Minibinder replacements against a Deinococcus pentapeptide repeat protein

The starting design is a 65-residue minibinder modelled against a pentapeptide repeat-containing protein from Deinococcus. Every structure here, and every judgement that a replacement helps, harms or preserves binding, is computed rather than measured.

Target: MSGARLEDAALERVQFTDCRLLGLQAAHARLRHVALTRVPAPLSVWVKADAVHLRLDDCDLTEAVFMDADLPGLILRACRLPRTDLRGARLAGADLRSSDLRGLRVTPRELEGVTVDATQLPDLAHLLGVRVGESLPDPDALP

Starting design: RAAIARDREPGSEVLSVTDDPERGRLYALIRNADGTLTVEAYDAETEERIPLSDLKDEWIPIKGL

This is the structural model for those sequences.
Amino acid sequence: MSGARLEDAALERVQFTDCRLLGLQAAHARLRHVALTRVPAPLSVWVKADAVHLRLDDCDLTEAVFMDADLPGLILRACRLPRTDLRGARLAGADLRSSDLRGLRVTPRELEGVTVDATQLPDLAHLLGVRVGESLPDPDALP
Amino acid sequence: RAAIARDREPGSEVLSVTDDPERGRLYALIRNADGTLTVEAYDAETEERIPLSDLKDEWIPIKGL
């Protein structure tokens, strides 16, 4: 059992590639232009992190916690976010397109101004109290 | 390498070294005594420190297992 420790870290223009950061401790980290690519980071803790232009590509963030984190310009590409907790995070200008949003823990407040694509909207509909049904068949196409 | 570990303050530690042979560089991830992390760059042949200001707009690669 080992968790990498970035608590109170200050990093700029660093790219972590193929690092295994399970249980990463990143509380209060101060990051500027930091990228993680193919980094498993389940159970990571980013509470009160201050990260400008943080980019994660093809990362596993299962059960990661971002309570009170300030994440302007966050980019999550091709990430898995089951039970990832973004409640209380500030996500100004964030872009979540291409990531799997199923099971993401978030409220409409955190999503204000966040970019998603149309294929992701069904996974967020419950935040508006909306249910997503199957498309109905065209009655004229039936024999 | 050995030069990267030399002359470090007590309580600081080299956490990783990443080789960039295409640029002839080594990068070290350092945990300082106060727990903060910093990155250092070195010329791989001369082993001299390259100030990060000389690496404007370059991304510093850190690779793991």

The binder's fourth strand pairs with a target strand. Binder Ile60, Ile62 and the nearby loop residue Gly64 form backbone hydrogen bonds along target Arg13, Gln15 and Thr17. Just before this strand, binder Trp59 lies across target Arg13, Val14, Gln15, His33, Val34 and Ala35. Binder Leu29 and Ile62 both rest against target Phe16, and binder Leu37 meets target Leu6. Each candidate alters the binder and is compared with the baseline, the best design so far.

Predicted affinity following Leu29 to Glu turns out lower. The leucine, on the second strand, sits against target Phe16, and with glutamate the binder cannot be placed reliably. A carboxylate probably pays too much for giving up water beside an aromatic ring.

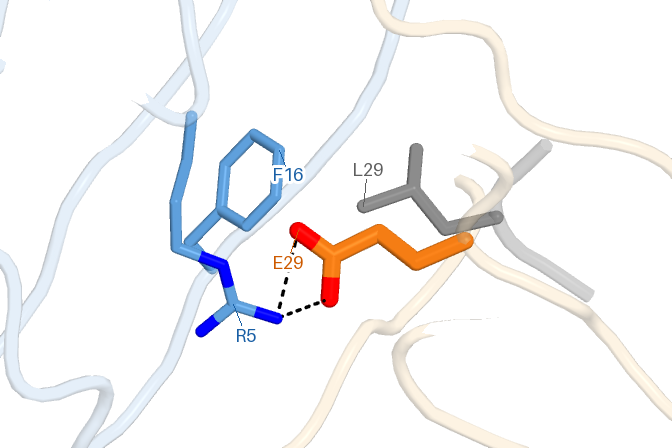
Binder Leu29 to Glu, with the old side chain gray, the new one orange, and target Arg5 and Phe16 blue. These views use one predicted model apiece and draw its polar contacts as dashes; the text counts only contacts that most of the models share.

On this prediction, Trp59 to Pro would make binding weaker. The tryptophan spans two stretches of the target, around Val14 and Val34, and no dependable arrangement emerges without it. Proline likely covers too little of that surface and may also distort the loop.

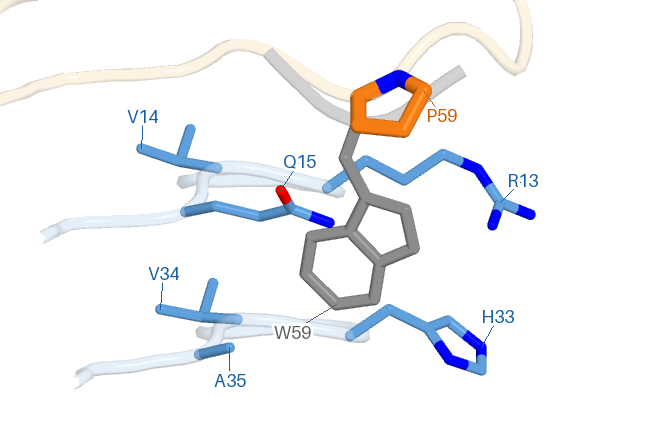
Binder Trp59 to Pro beside target Arg13, Val14, Gln15, His33, Val34 and Ala35.

Incorporating Pro61 to Ala is expected to reduce affinity. This fourth-strand proline only grazes target Gln15, yet the alanine candidate's position on the target is uncertain. So slight a contact does not explain the loss.

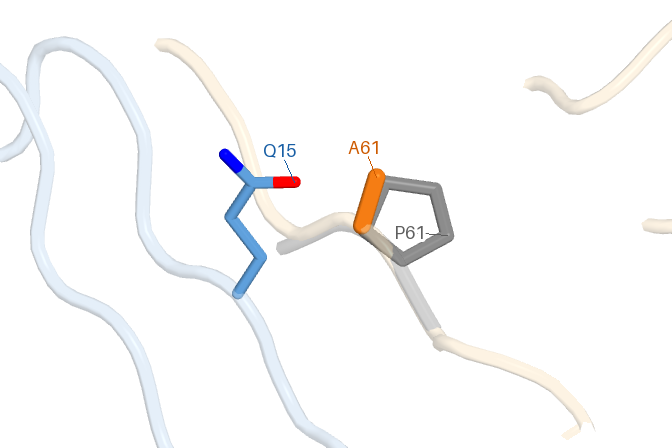
Binder Pro61 to Ala beside target Gln15.

Computed affinity following Thr38 to Val turns out about the same. Neither side chain at this third-strand position keeps contact with the target, so exchanging a hydroxyl for a methyl seems to matter little. Threonine stays.

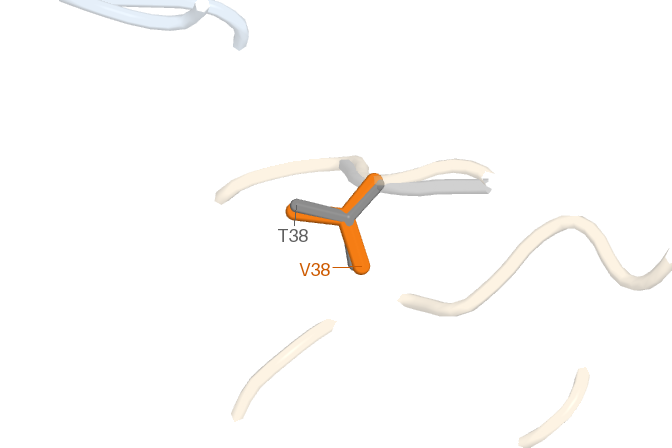
Binder Thr38 to Val, with the old binder laid onto the new pose and no target residue near enough to draw.

In the model, Ile62 to Ala would make binding far weaker. The isoleucine bonds through its backbone to target Gln15 and Thr17 while its side chain presses against Phe16. The alanine candidate finds no convincing placement. Alanine could make the same backbone bonds, so the missing hydrophobic bulk and its lower preference for strands are the likely causes.

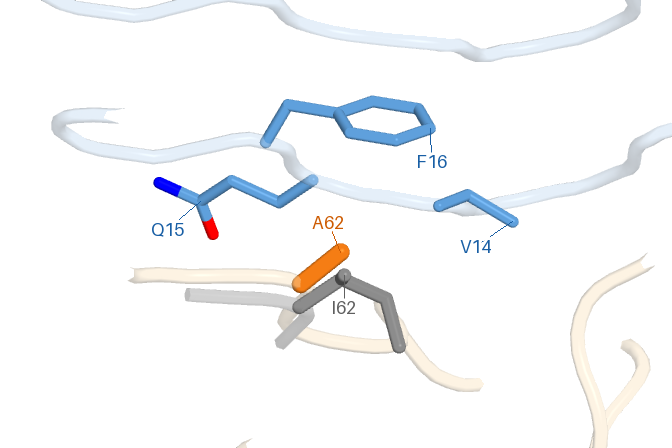
Binder Ile62 to Ala beside target Val14, Gln15 and Phe16.

Incorporating Leu52 to Arg is predicted to boost affinity. The loop leucine has no lasting target contact, whereas arginine lies along target Glu12 and hydrogen-bonds to its backbone. A long side chain tipped with hydrogen-bond donors appears to add an attachment that leucine cannot. This candidate becomes the baseline.

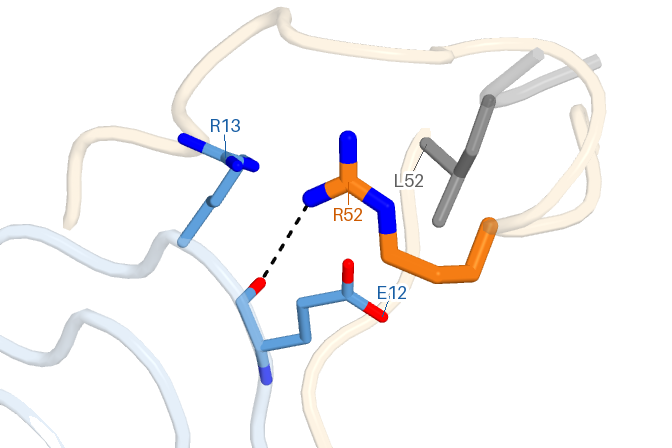
Binder Leu52 to Arg beside target Glu12 and Arg13.

Modelled affinity following Leu37 to Ala turns out higher. In the current baseline, this third-strand leucine touches target Ala4 and pairs with the backbone of Arg5. Alanine instead touches target Ala9 and pairs with Ala10. Binder Leu29 gains target Leu6, and binder Arg31 bonds to the backbone of target Arg5 despite their like charges. Binder Leu15 leaves target Met1, and Gly64 loses its bond to target Thr17. The smaller side chain may let the strand settle into a better alignment. Ala37 is carried forward.

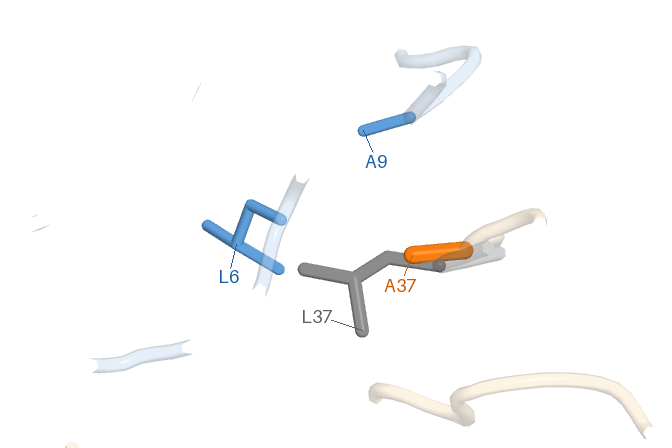
Binder Leu37 to Ala beside target Leu6 and Ala9, with the old binder laid onto the new pose.

On this prediction, Arg31 to Gln would weaken binding. At this second-strand position, glutamine still lies against target Arg5 and bonds to its backbone, and it removes the pairing of positive charges. However, the salt bridge to target Glu7 disappears. That bridge probably outweighs the repulsion, although contacts also shift at binder positions 37, 39, 62 and 64.

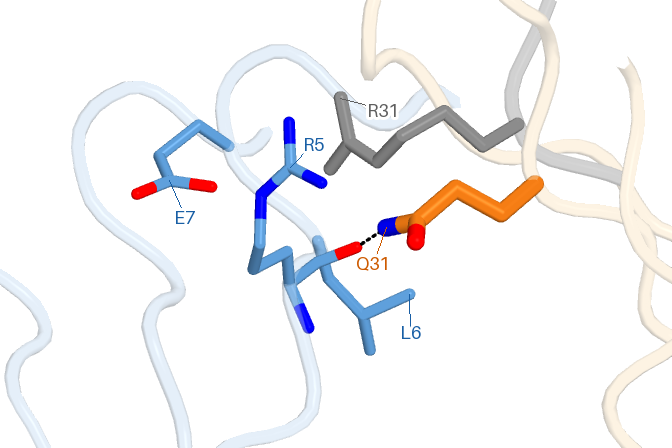
Binder Arg31 to Gln beside target Arg5, Leu6 and Glu7.

Incorporating Ile60 to Val is not expected to alter affinity much. Both residues make the same backbone bonds to target Arg13 and Gln15, and both are beta-branched, a shape well suited to strands. The baseline keeps isoleucine.

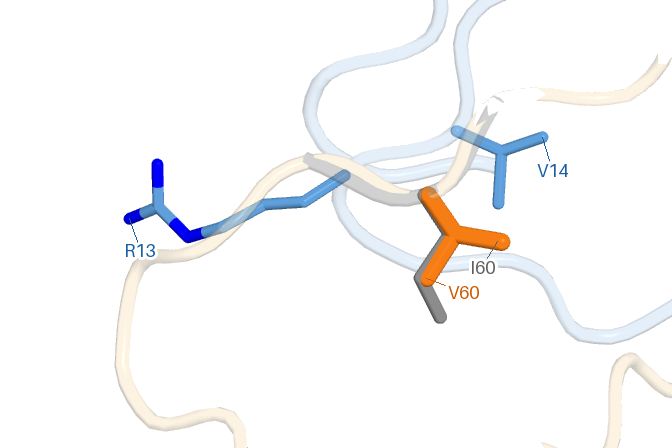
Binder Ile60 to Val beside target Arg13 and Val14.

Predicted affinity following Glu58 to Gln is essentially unchanged. Either loop residue only brushes target Arg13. Neighboring binder Asp57 loses its salt bridge to that arginine while binder Val39 gains target Leu11, changes that may be minor or may cancel. Glutamate stays.

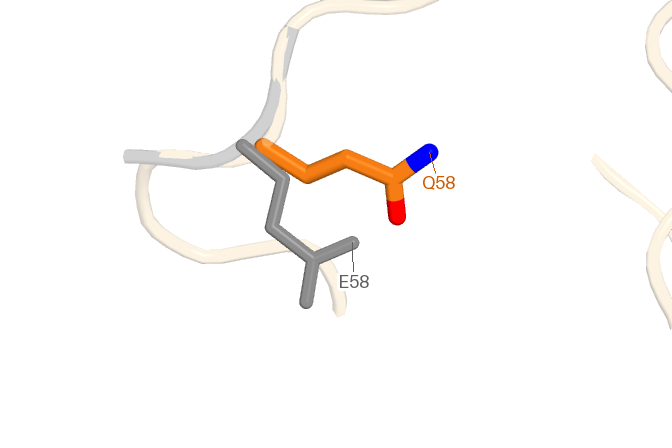
Binder Glu58 to Gln, with no target residue near enough to draw.

Together, Glu13 to Tyr and Lys63 to Phe would leave modelled binding about the same. On the binder's first strand, tyrosine gives up the salt bridge to target Arg5 and finds no steady partner. On the fourth, phenylalanine settles against target Thr17, where lysine only skims Thr17, Asp18 and Cys19. Binder Gly64 also moves its backbone bond from target Asp18 to Thr17. Gain and loss may offset each other, and neither replacement is kept.

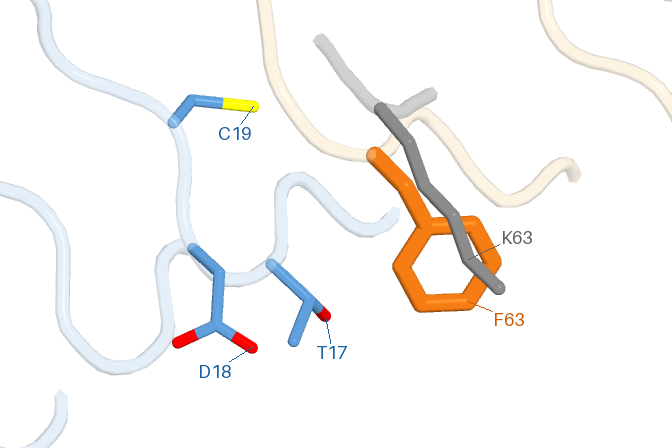
Binder Lys63 to Phe beside target Thr17, Asp18 and Cys19.

Incorporating Val39 to Ala with Pro61 to Glu is predicted to raise affinity. The third-strand valine is marginally in reach of target Leu11 and Val14, while alanine fits against Val14. Glutamate similarly firms up proline's faint contact with target Gln15. Binder Ile60 takes over from Ile62 against target Val14, Gly64 bonds to target Thr17 instead of Asp18, and binder Leu65 leaves target Phe16. The strands may be seating more closely, but neither replacement can be credited alone. Both enter the baseline.

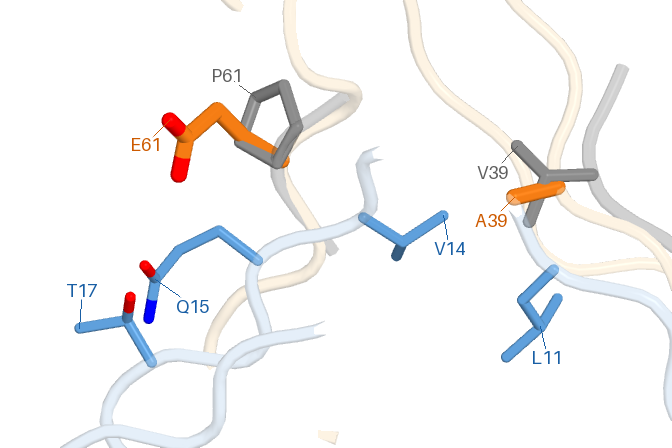
Binder Val39 to Ala and Pro61 to Glu beside target Leu11, Val14, Gln15 and Thr17.

Computed affinity following Glu61 to Lys turns out much the same. Lysine meets target Gln15 more loosely than glutamate does. Tolerance of the reversal suggests that the sign of the charge matters little here, and glutamate remains.

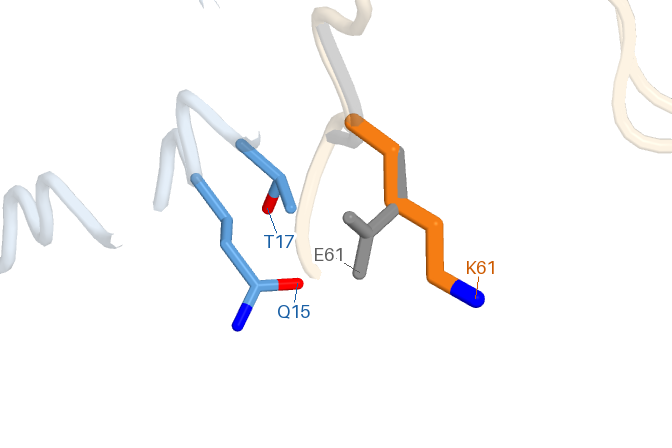
Binder Glu61 to Lys beside target Gln15 and Thr17.

On this prediction, Glu58 to Ala with Gly64 to Phe would make binding weaker. Position 58 stays at the fringe of target Arg13. Phenylalanine loses glycine's backbone bond to target Thr17 and scarcely reaches Cys19. Binder Ile60 and Glu61 slip from target Val14 and Gln15, and Leu65 trades target Met1 for Phe16. Bulk at position 64 plausibly disturbs the end of the paired strand, though the two replacements are not separated.

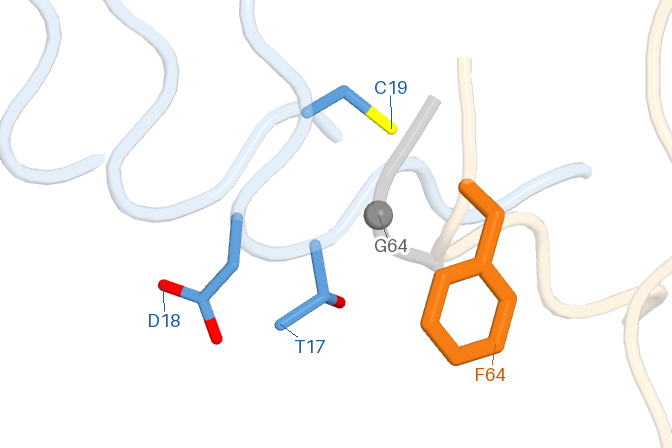
Binder Gly64 to Phe beside target Thr17, Asp18 and Cys19.

Incorporating Thr36 to Asn is expected to leave affinity about level. Both small polar residues make only glancing contact with target Asp8 from the third strand. Binder Arg31 loses its bond to the backbone of target Glu7, and Glu61 loosens from target Gln15, at little apparent cost. Threonine stays.

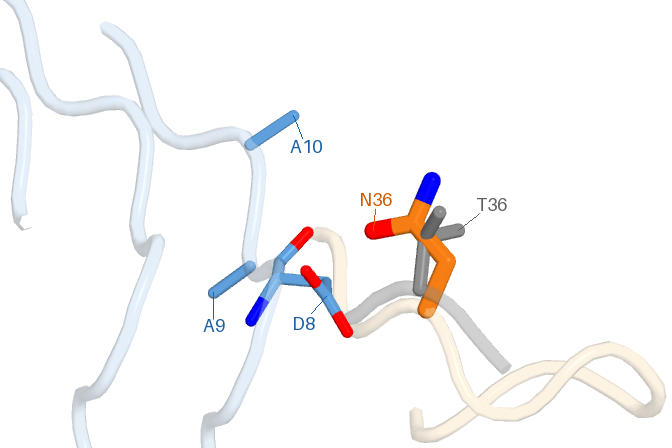
Binder Thr36 to Asn beside target Asp8, Ala9 and Ala10.

Predicted affinity following Leu29 to Asp turns out far lower. Leucine nestles against target Leu6 and Phe16, whereas aspartate hardly reaches Met1 and Phe16. Binder Arg31 also loses its bonds to the backbone of target Arg5 and Glu7. As with glutamate, a negative charge seems poorly suited to this hydrophobic patch.

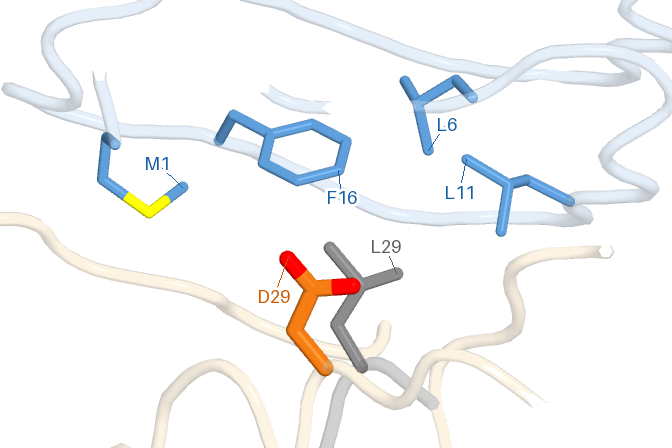
Binder Leu29 to Asp beside target Met1, Leu6, Leu11 and Phe16.

The best design carries Leu37 to Ala, Val39 to Ala, Leu52 to Arg and Pro61 to Glu. It is predicted to bind far better than the start, and its interface is modelled with confidence.

Final design: RAAIARDREPGSEVLSVTDDPERGRLYALIRNADGTATAEAYDAETEERIPRSDLKDEWIEIKGL

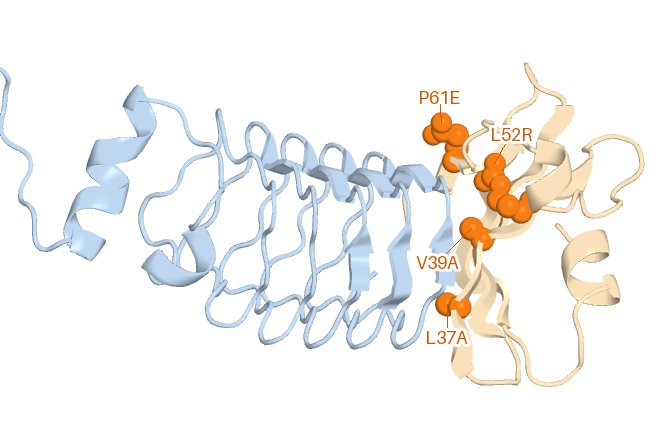
The whole final complex, with the target pale blue, the binder pale orange, and side chains that differ from the start as orange spheres.

The predictions favor a binder that pairs backbones with this target and supports the pairing with hydrophobic side chains. Binder positions 60, 62 and 64 bond along target Arg13, Gln15 and Thr17, with isoleucine or valine serving at 60, and Leu65 continues the pairing to target Arg20. Binder Leu29 and Ile62 supply nonpolar bulk around target Phe16, while the broad ring of Trp59 bridges the stretches around target Val14 and Val34.

On the binder's third strand, the models favor alanine at 37, and also at 39 when it comes with Glu61. Arginine is favored at 31 for its salt bridge to target Glu7, and at 52 for its reach to the backbone of target Glu12. Binder positions 36, 38 and 58 tolerate conservative changes, and 61 accepts glutamate or lysine, although alanine fares worse there in the starting design. The predictions argue against an acid at 29, glutamine at 31, proline at 59, a small side chain at 62 and, less certainly, a bulky one at 64.